The starting design was a 65-residue minibinder, and it sat against an HTH merR-type domain-containing protein from Hyphomicrobiales with one of its strands laid alongside a strand of the target.

Target sequence: MTPSLTTVAACRVAGIHRDRFNEFVAAGAYRCAPSTTAGRARTFAPDDILGISIFRDLMADGMTAAAAGEIACAVAEAAKANPQALAISYVRTWQTATGWTLDGTAHPTDELPAPAEWNSAGERKETITRMMTFNVSLLRDLIAKRIEKERPIIGGEG

Starting design: MYAYLVFYYSGGKSRLAIITDDIDEAFRVAYELLKKYSEVYIWESRPTRSGYESSLGSLIRVRRR

In silico complex, binder last:
Amino acid sequence: MTPSLTTVAACRVAGIHRDRFNEFVAAGAYRCAPSTTAGRARTFAPDDILGISIFRDLMADGMTAAAAGEIACAVAEAAKANPQALAISYVRTWQTATGWTLDGTAHPTDELPAPAEWNSAGERKETITRMMTFNVSLLRDLIAKRIEKERPIIGGEG
Amino acid sequence: MYAYLVFYYSGGKSRLAIITDDIDEAFRVAYELLKKYSEVYIWESRPTRSGYESSLGSLIRVRRR
Repeated sequence: MTPSLTTVAACRVAGIHRDRFNEFVAAGAYRCAPSTTAGRARTFAPDDILGISIFRDLMADGMTAAAAGEIACAVAEAAKANPQALAISYVRTWQTATGWTLDGTAHPTDELPAPAEWNSAGERKETITRMMTFNVSLLRDLIAKRIEKERPIIGGEG
Repeated sequence: MYAYLVFYYSGGKSRLAIITDDIDEAFRVAYELLKKYSEVYIWESRPTRSGYESSLGSLIRVRRR
């Protein structure tokens, strides 16, 4: 059975203040919080909490909330799609014809596109310019342990 | 301090062989992979709170000796 946590419990597991998290969601910086139906509280599965944990970590490393949210949500979505993946990498590429692209993509680290191709003149082509790799298997284990510590609190009416 | 992510190209994708903080192990594994695979790469990466980060200047293409 997959645990389902309130926003308060999910934020406590992820290590971010609930009020700050709600502000980021309202501002559009964190776009992948679970949806809710009218009149029902938002609930979080473990991989939803994975996204919050990555979001907090990226901001703690100095990233803006908007950038951290984009990356965290992409990684969380890839992790949900790849439950067996040990790691997820977020990659950004150089596109010489159109200049730098700010959009990146998240992939299982075992299934990345080729990082670079060299033409016959030895010049690089379609180079990955930034790569962030997230140890999602380890993060899932940590989150699972923290959820177990929250169970007496989570099981109430509230 | 660095971590070395060793990749080989197979089936249209880069595949992860090992993550190690030992540069000699990274190259040993890479040269073994070159016996079977045509392209092997190492990303020299800095540890972060949630994993590793690499930039353009930290990609090493490993070639046969």

Binder residues Ser50, Tyr52, Ser54 and Leu56 made backbone hydrogen bonds with the target's Asn135, Thr133, Met131 and Thr129, respectively. Nearby, the binder's Arg49 reached a target helix, while its first two strands covered the target loop from Thr109 to Ala114. Every structure and every shift in binding described here came from computation, with nothing measured.

We began with asparagine in place of Phe7, leucine in place of Arg49 and serine in place of Gly51. Phe7 had rested on target Thr109 and Leu112, Arg49 had formed a salt bridge with target Asp61, and Gly51 had grazed the target strand. Computationally, this mutant bound far less favorably than the start. It had no reliable pose, and no single mutation could be blamed.

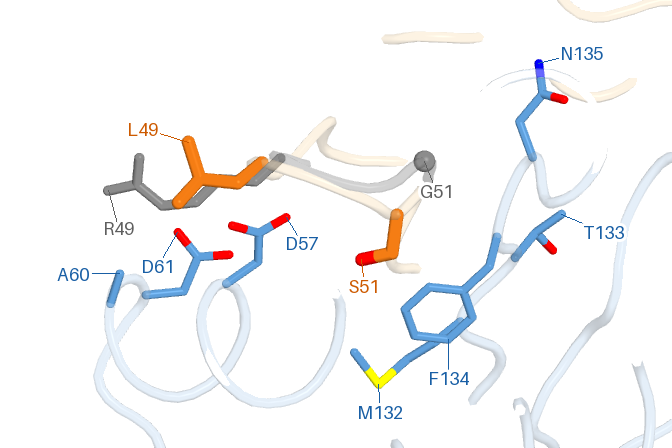
Leucine in place of Arg49 and serine in place of Gly51 near target Asp61 and Asn135, with old side chains gray, new ones orange and target residues blue. The close-ups each come from a single predicted structure, whose polar contacts are dashed; only those that persist from model to model count as bonds in the text.

Next came asparagine in place of Ser14, a second-strand residue hydrogen-bonded to the backbone of target Glu111, Leu112 and Pro113. Predicted affinity worsened. The complex could not be placed with confidence; perhaps the larger amide did not fit so close to the loop.

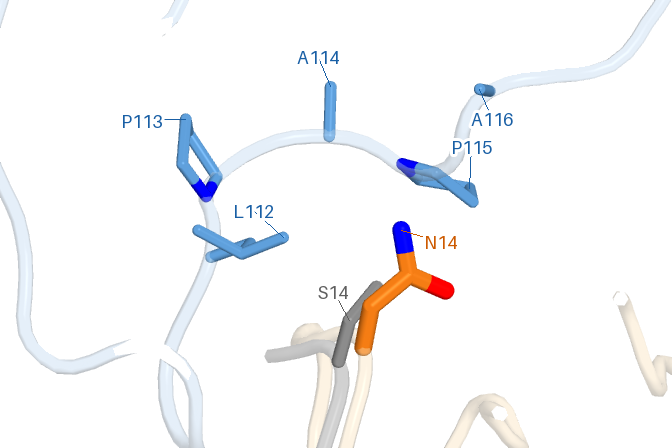
Asparagine in place of Ser14, near target Leu112 and Pro113.

On the same strand we tried threonine in place of Leu16, which had leaned on target Thr109 and bonded through its backbone to target Asp110. Our calculations indicated that this strongly disfavored complex formation. No dependable pose emerged, but a shorter, polar side chain plausibly covered the loop less well.

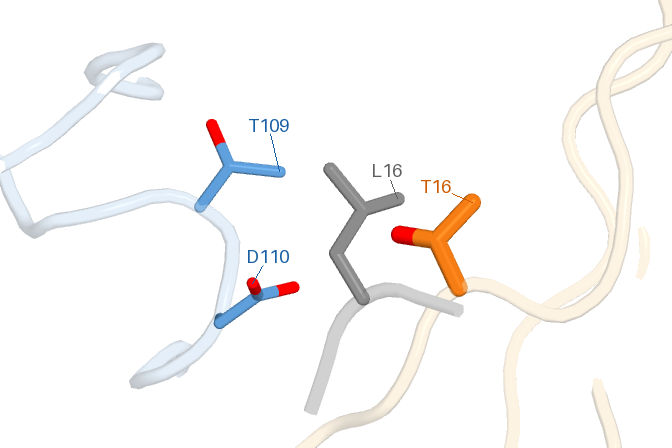
Threonine in place of Leu16, near target Thr109 and Asp110.

Then came alanine in place of Tyr52, on the fourth strand, where tyrosine had both packed against target Thr133 and paired with its backbone. The prediction was a less potent binder. The backbone bond survived, but the packing vanished, as did binder Phe7's contact with target Leu112, suggesting that the ring reinforced the strand pairing.

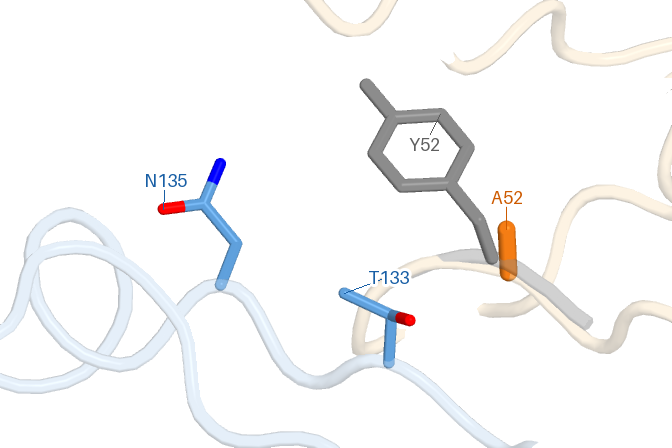
Alanine in place of Tyr52, near target Thr133 and Asn135.

Two positions along, we put valine in place of Ser54, the backbone partner of target Met131. In the calculations, this mutant compared very unfavorably with the start. Its placement was uncertain, so crowding by the branched side chain remained a guess.

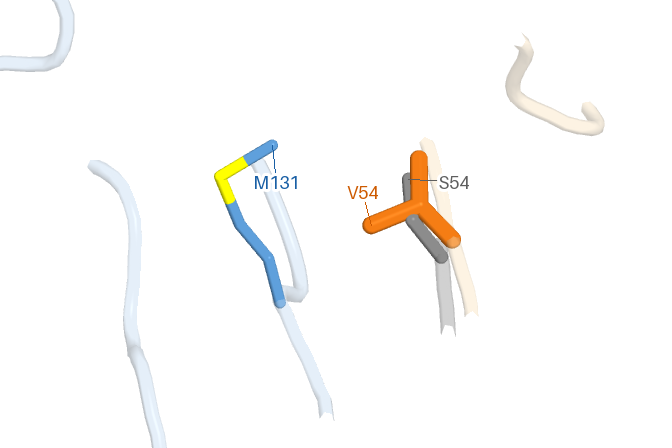
Valine in place of Ser54, near target Met131.

The next mutant had proline in place of Tyr41, a loop residue lying against target Pro115. Predicted affinity improved, and this became the working design. Pro41 made no lasting target contact, and target Pro115 now met binder Tyr9 instead of Leu59. Removing the bulky ring, or stiffening the loop, may have let the surfaces settle together.

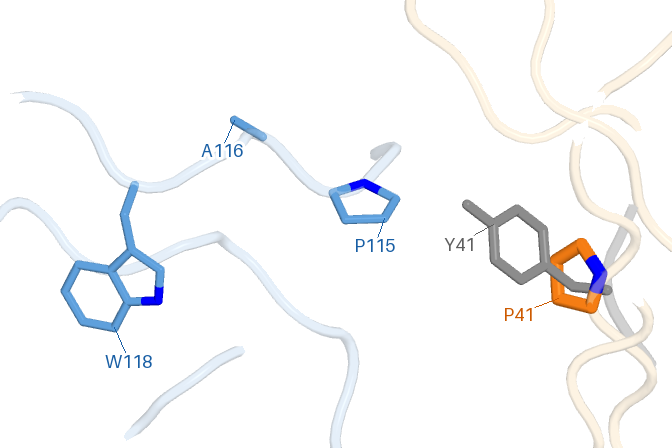
Proline in place of Tyr41, near target Pro115 and Trp118.

To that we added lysine in place of Tyr2, tyrosine in place of Glu39 and asparagine in place of Ser58, all loop positions without steady target contacts. The calculations indicated that the trio favored complex formation, and all were carried forward. Tyr39 lay against target Arg124 and hydrogen-bonded to target Glu126, while the other two stayed off the interface. Binder Trp43 also reached Glu126, although binder Ser14 lost its bond to target Pro113. Removing a negative charge near Glu126 may have helped, but that mutation was never tested alone.

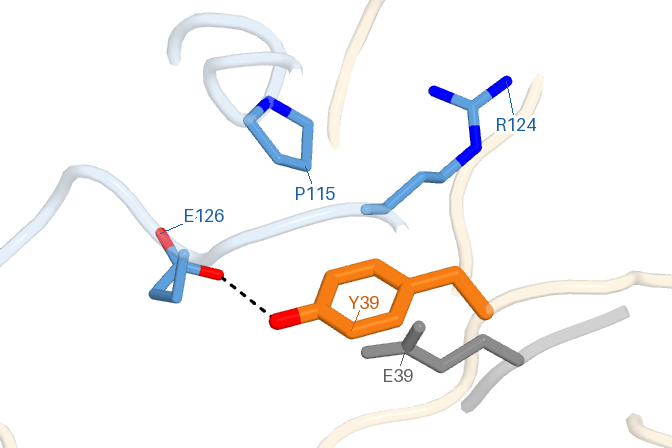
Tyrosine in place of Glu39, near target Arg124 and Glu126.

Back on the fourth strand, we tried histidine in place of Tyr52, still the partner of target Thr133. This was expected to leave the binder less potent than the working design. As with alanine, the backbone bond stayed and the packing went, so a smaller, more polar ring was apparently insufficient.

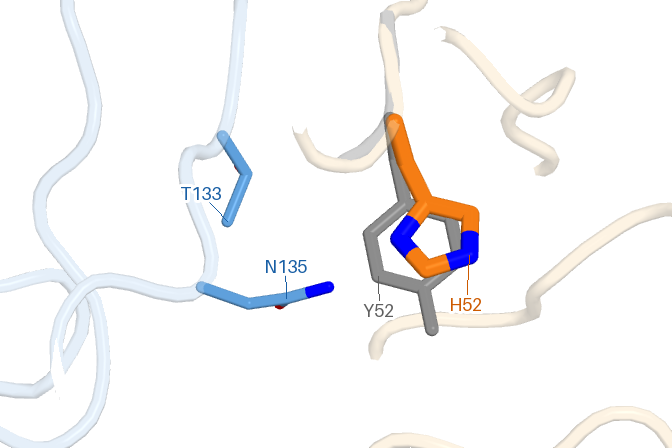
Histidine in place of Tyr52, near target Thr133 and Asn135.

Next door came proline in place of Gly51, a loop residue that only brushed target Thr133 and Asn135. Computationally, the mutant bound far less favorably than the working design. It found no convincing pose. Glycine allows backbone angles that proline forbids, and the turn into the strand may have needed them.

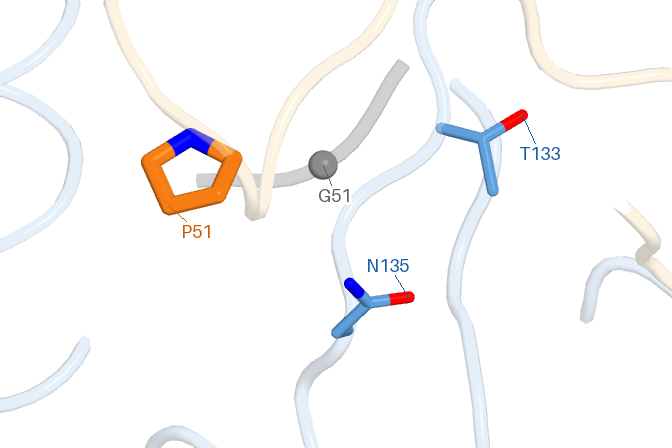
Proline in place of Gly51, laid onto the earlier design's pose near target Thr133 and Asn135.

We then combined tyrosine in place of Thr48, which had skimmed target Asp61, with isoleucine in place of Tyr52, which had covered target Thr133. Predicted affinity fell sharply. There was no trustworthy pose; losing Tyr52 had been costly before, though the added loop bulk could also have contributed.

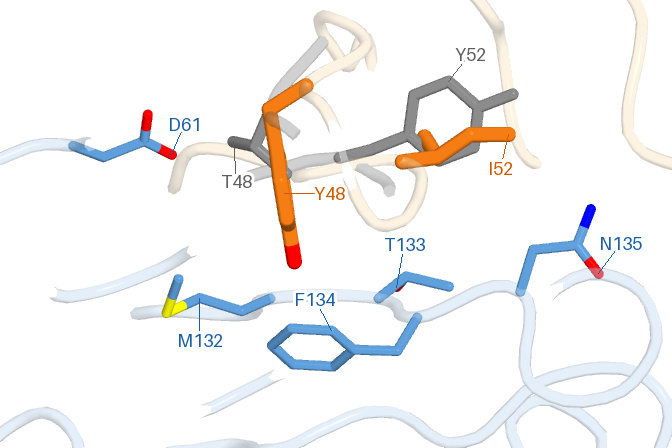
Isoleucine in place of Tyr52 and tyrosine in place of Thr48, near target Thr133 and Asp61.

Another mutant carried arginine in place of Thr48, threonine in place of Ser50 and phenylalanine in place of Glu53. On the target, Asp61 had lightly met the first, Asp57, Phe134 and Asn135 had held the second, and Met132 had touched the third. By our calculations, the set strongly disfavored complex formation. With no reliable pose, contacts could not explain why.

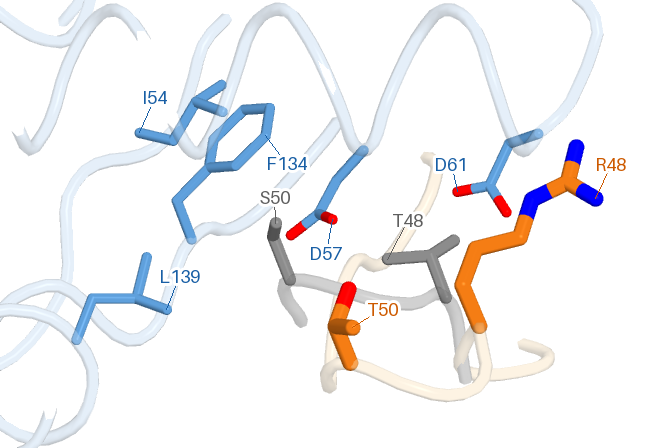
Threonine in place of Ser50 and arginine in place of Thr48, near target Asp57, Asp61 and Phe134.

Then we tried tryptophan in place of Ser14, glutamate in place of Ser54 and tyrosine in place of Leu56. The originals had paired with the backbones of target Leu112, Met131 and Thr129, respectively. The modelled binder was far less potent. It could not be confidently placed, possibly because larger side chains kept those backbones apart.

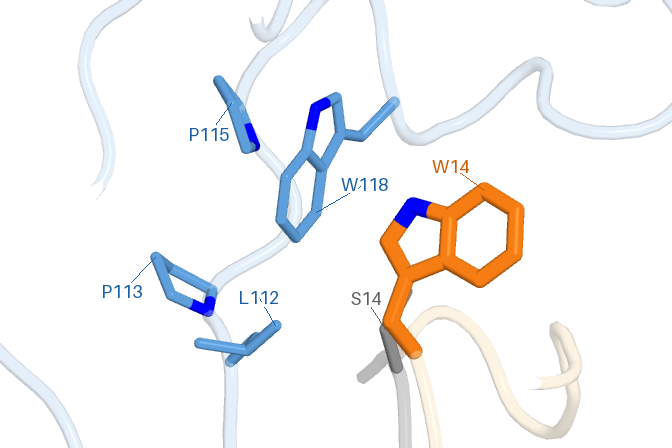
Tryptophan in place of Ser14, near target Leu112, Pro113 and Trp118.

Next were arginine in place of Tyr39, alanine in place of Ser50 and tyrosine in place of Arg63. Tyr39 had engaged target Arg124 and Glu126, Ser50 had bonded to target Asp57 and Asn135, and Arg63 had no regular partner. Computed binding compared very unfavorably with the working design. Arg39 switched to a salt bridge with target Glu117, Ala50 packed without either hydrogen bond, and Tyr63 stayed free. Binder Arg49 also lost its salt bridge, and binder Trp43 and Leu56 left target Glu126. One new charge pair seemingly could not offset those losses.

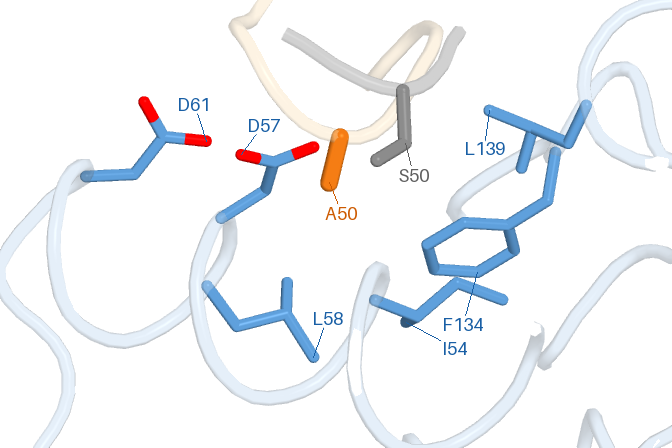
Alanine in place of Ser50, near target Asp57, Leu58 and Phe134.

We also tested glutamate in place of Tyr9, tyrosine in place of Trp43 and tyrosine in place of Leu56. Tyr9 had touched target Ala114 and Arg124, Trp43 had spanned target Glu126, Ile128 and Met131, and Leu56 had met target Glu126 and Thr129. Predicted affinity dropped steeply. Of those target partners, Glu9 kept only Ala114 and Tyr43 only Met131, while Tyr56 shifted to target Thr127 and lost the backbone bond. That end of the strand pairing had probably frayed.

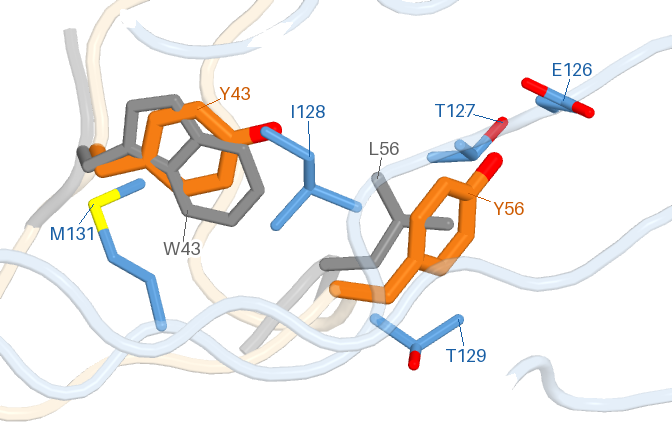
Tyrosines in place of Leu56 and Trp43, near target Thr127, Thr129 and Met131.

A further mutant had methionine in place of Phe7, glutamine in place of Ser54 and proline in place of Leu56. Phe7 had bridged target Thr109, Leu112 and Met131, and the others had paired with the target strand. The calculations weighed heavily against complex formation. No clear pose emerged, but proline lacks a backbone amide hydrogen and may have interrupted the pairing.

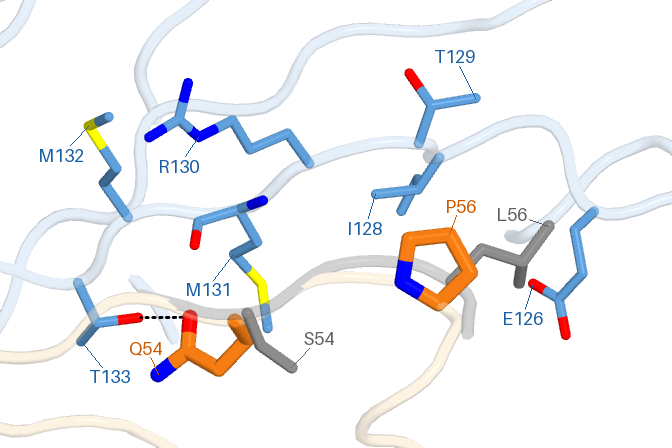
Glutamine in place of Ser54 and proline in place of Leu56, near target Thr129 and Met131.

Then came lysine in place of Leu59, a loop residue by now resting on target Glu126. The mutant was predicted to be about as potent as the working design and was not kept. Lys59 formed no steady contact despite the nearby acid, suggesting that this position contributed little.

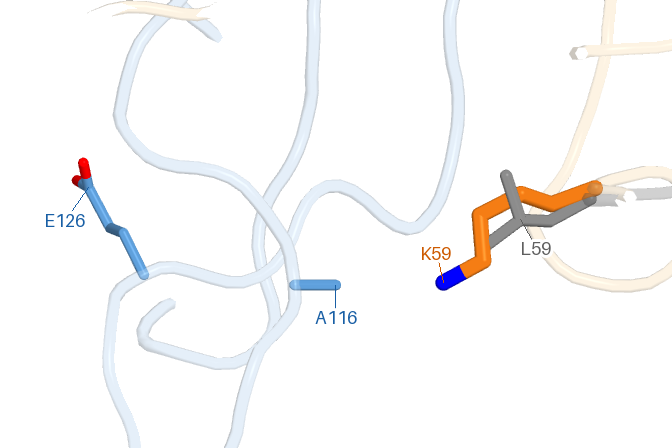
Lysine in place of Leu59, near target Ala116 and Glu126.

We next paired valine in place of Tyr9, the first-strand neighbor of target Ala114 and Arg124, with lysine in place of Arg63, an unengaged loop residue. Computationally, this mutant bound more favorably than the working design, and both mutations were kept. Val9 preserved both contacts with less bulk, and Lys63 formed a salt bridge with target Glu123. Either could have accounted for the gain.

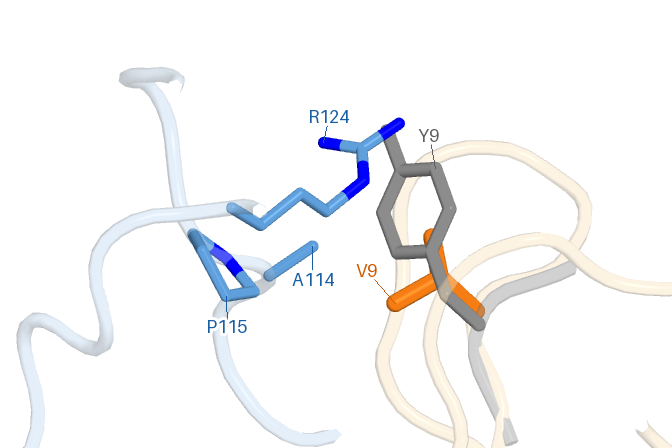
Valine in place of Tyr9, near target Ala114 and Arg124.

That mutant was the best overall, carrying Lys2, Val9, Tyr39, Pro41, Asn58 and Lys63. It was predicted to bind far better than the start, with a confidently modelled interface.

Final design: MKAYLVFYVSGGKSRLAIITDDIDEAFRVAYELLKKYSYVPIWESRPTRSGYESSLGNLIRVKRR

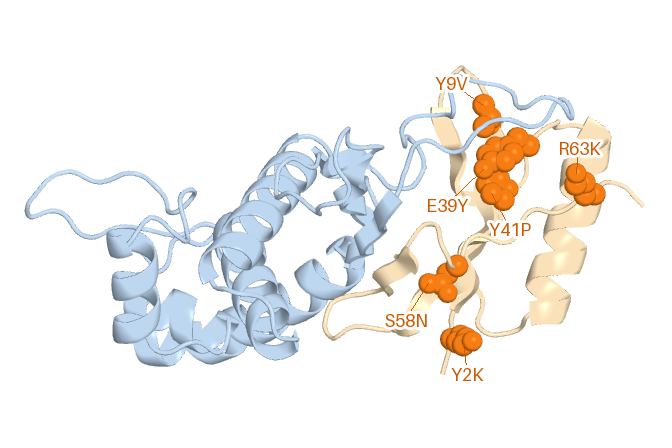
The whole final complex, with the target pale blue, the binder pale orange and side chains that differ from the start as orange spheres.

So what did this target want? The predictions favored a binder strand paired with target Thr129 through Asn135, keeping small serines at binder positions 50 and 54, flexible glycine at 51, tyrosine at 52 and leucine at 56. Around it, the favored designs retained Arg49 against target Asp61, the broad ring of Trp43 over target Ile128 and Met131, and hydrophobic Phe7 and Leu16 with a compact Ser14 along the target loop. Several of those residues were changed only in groups, so their individual importance remained uncertain.

The predicted gains came around the edges, from proline at binder position 41 and from combinations that brought Tyr39 and Lys63 to target Glu123, Arg124 and Glu126. The predictions argued against trimming the binder's Tyr52 or Leu16, enlarging its Ser14 or Ser54, or putting proline in the turn leading into the paired strand.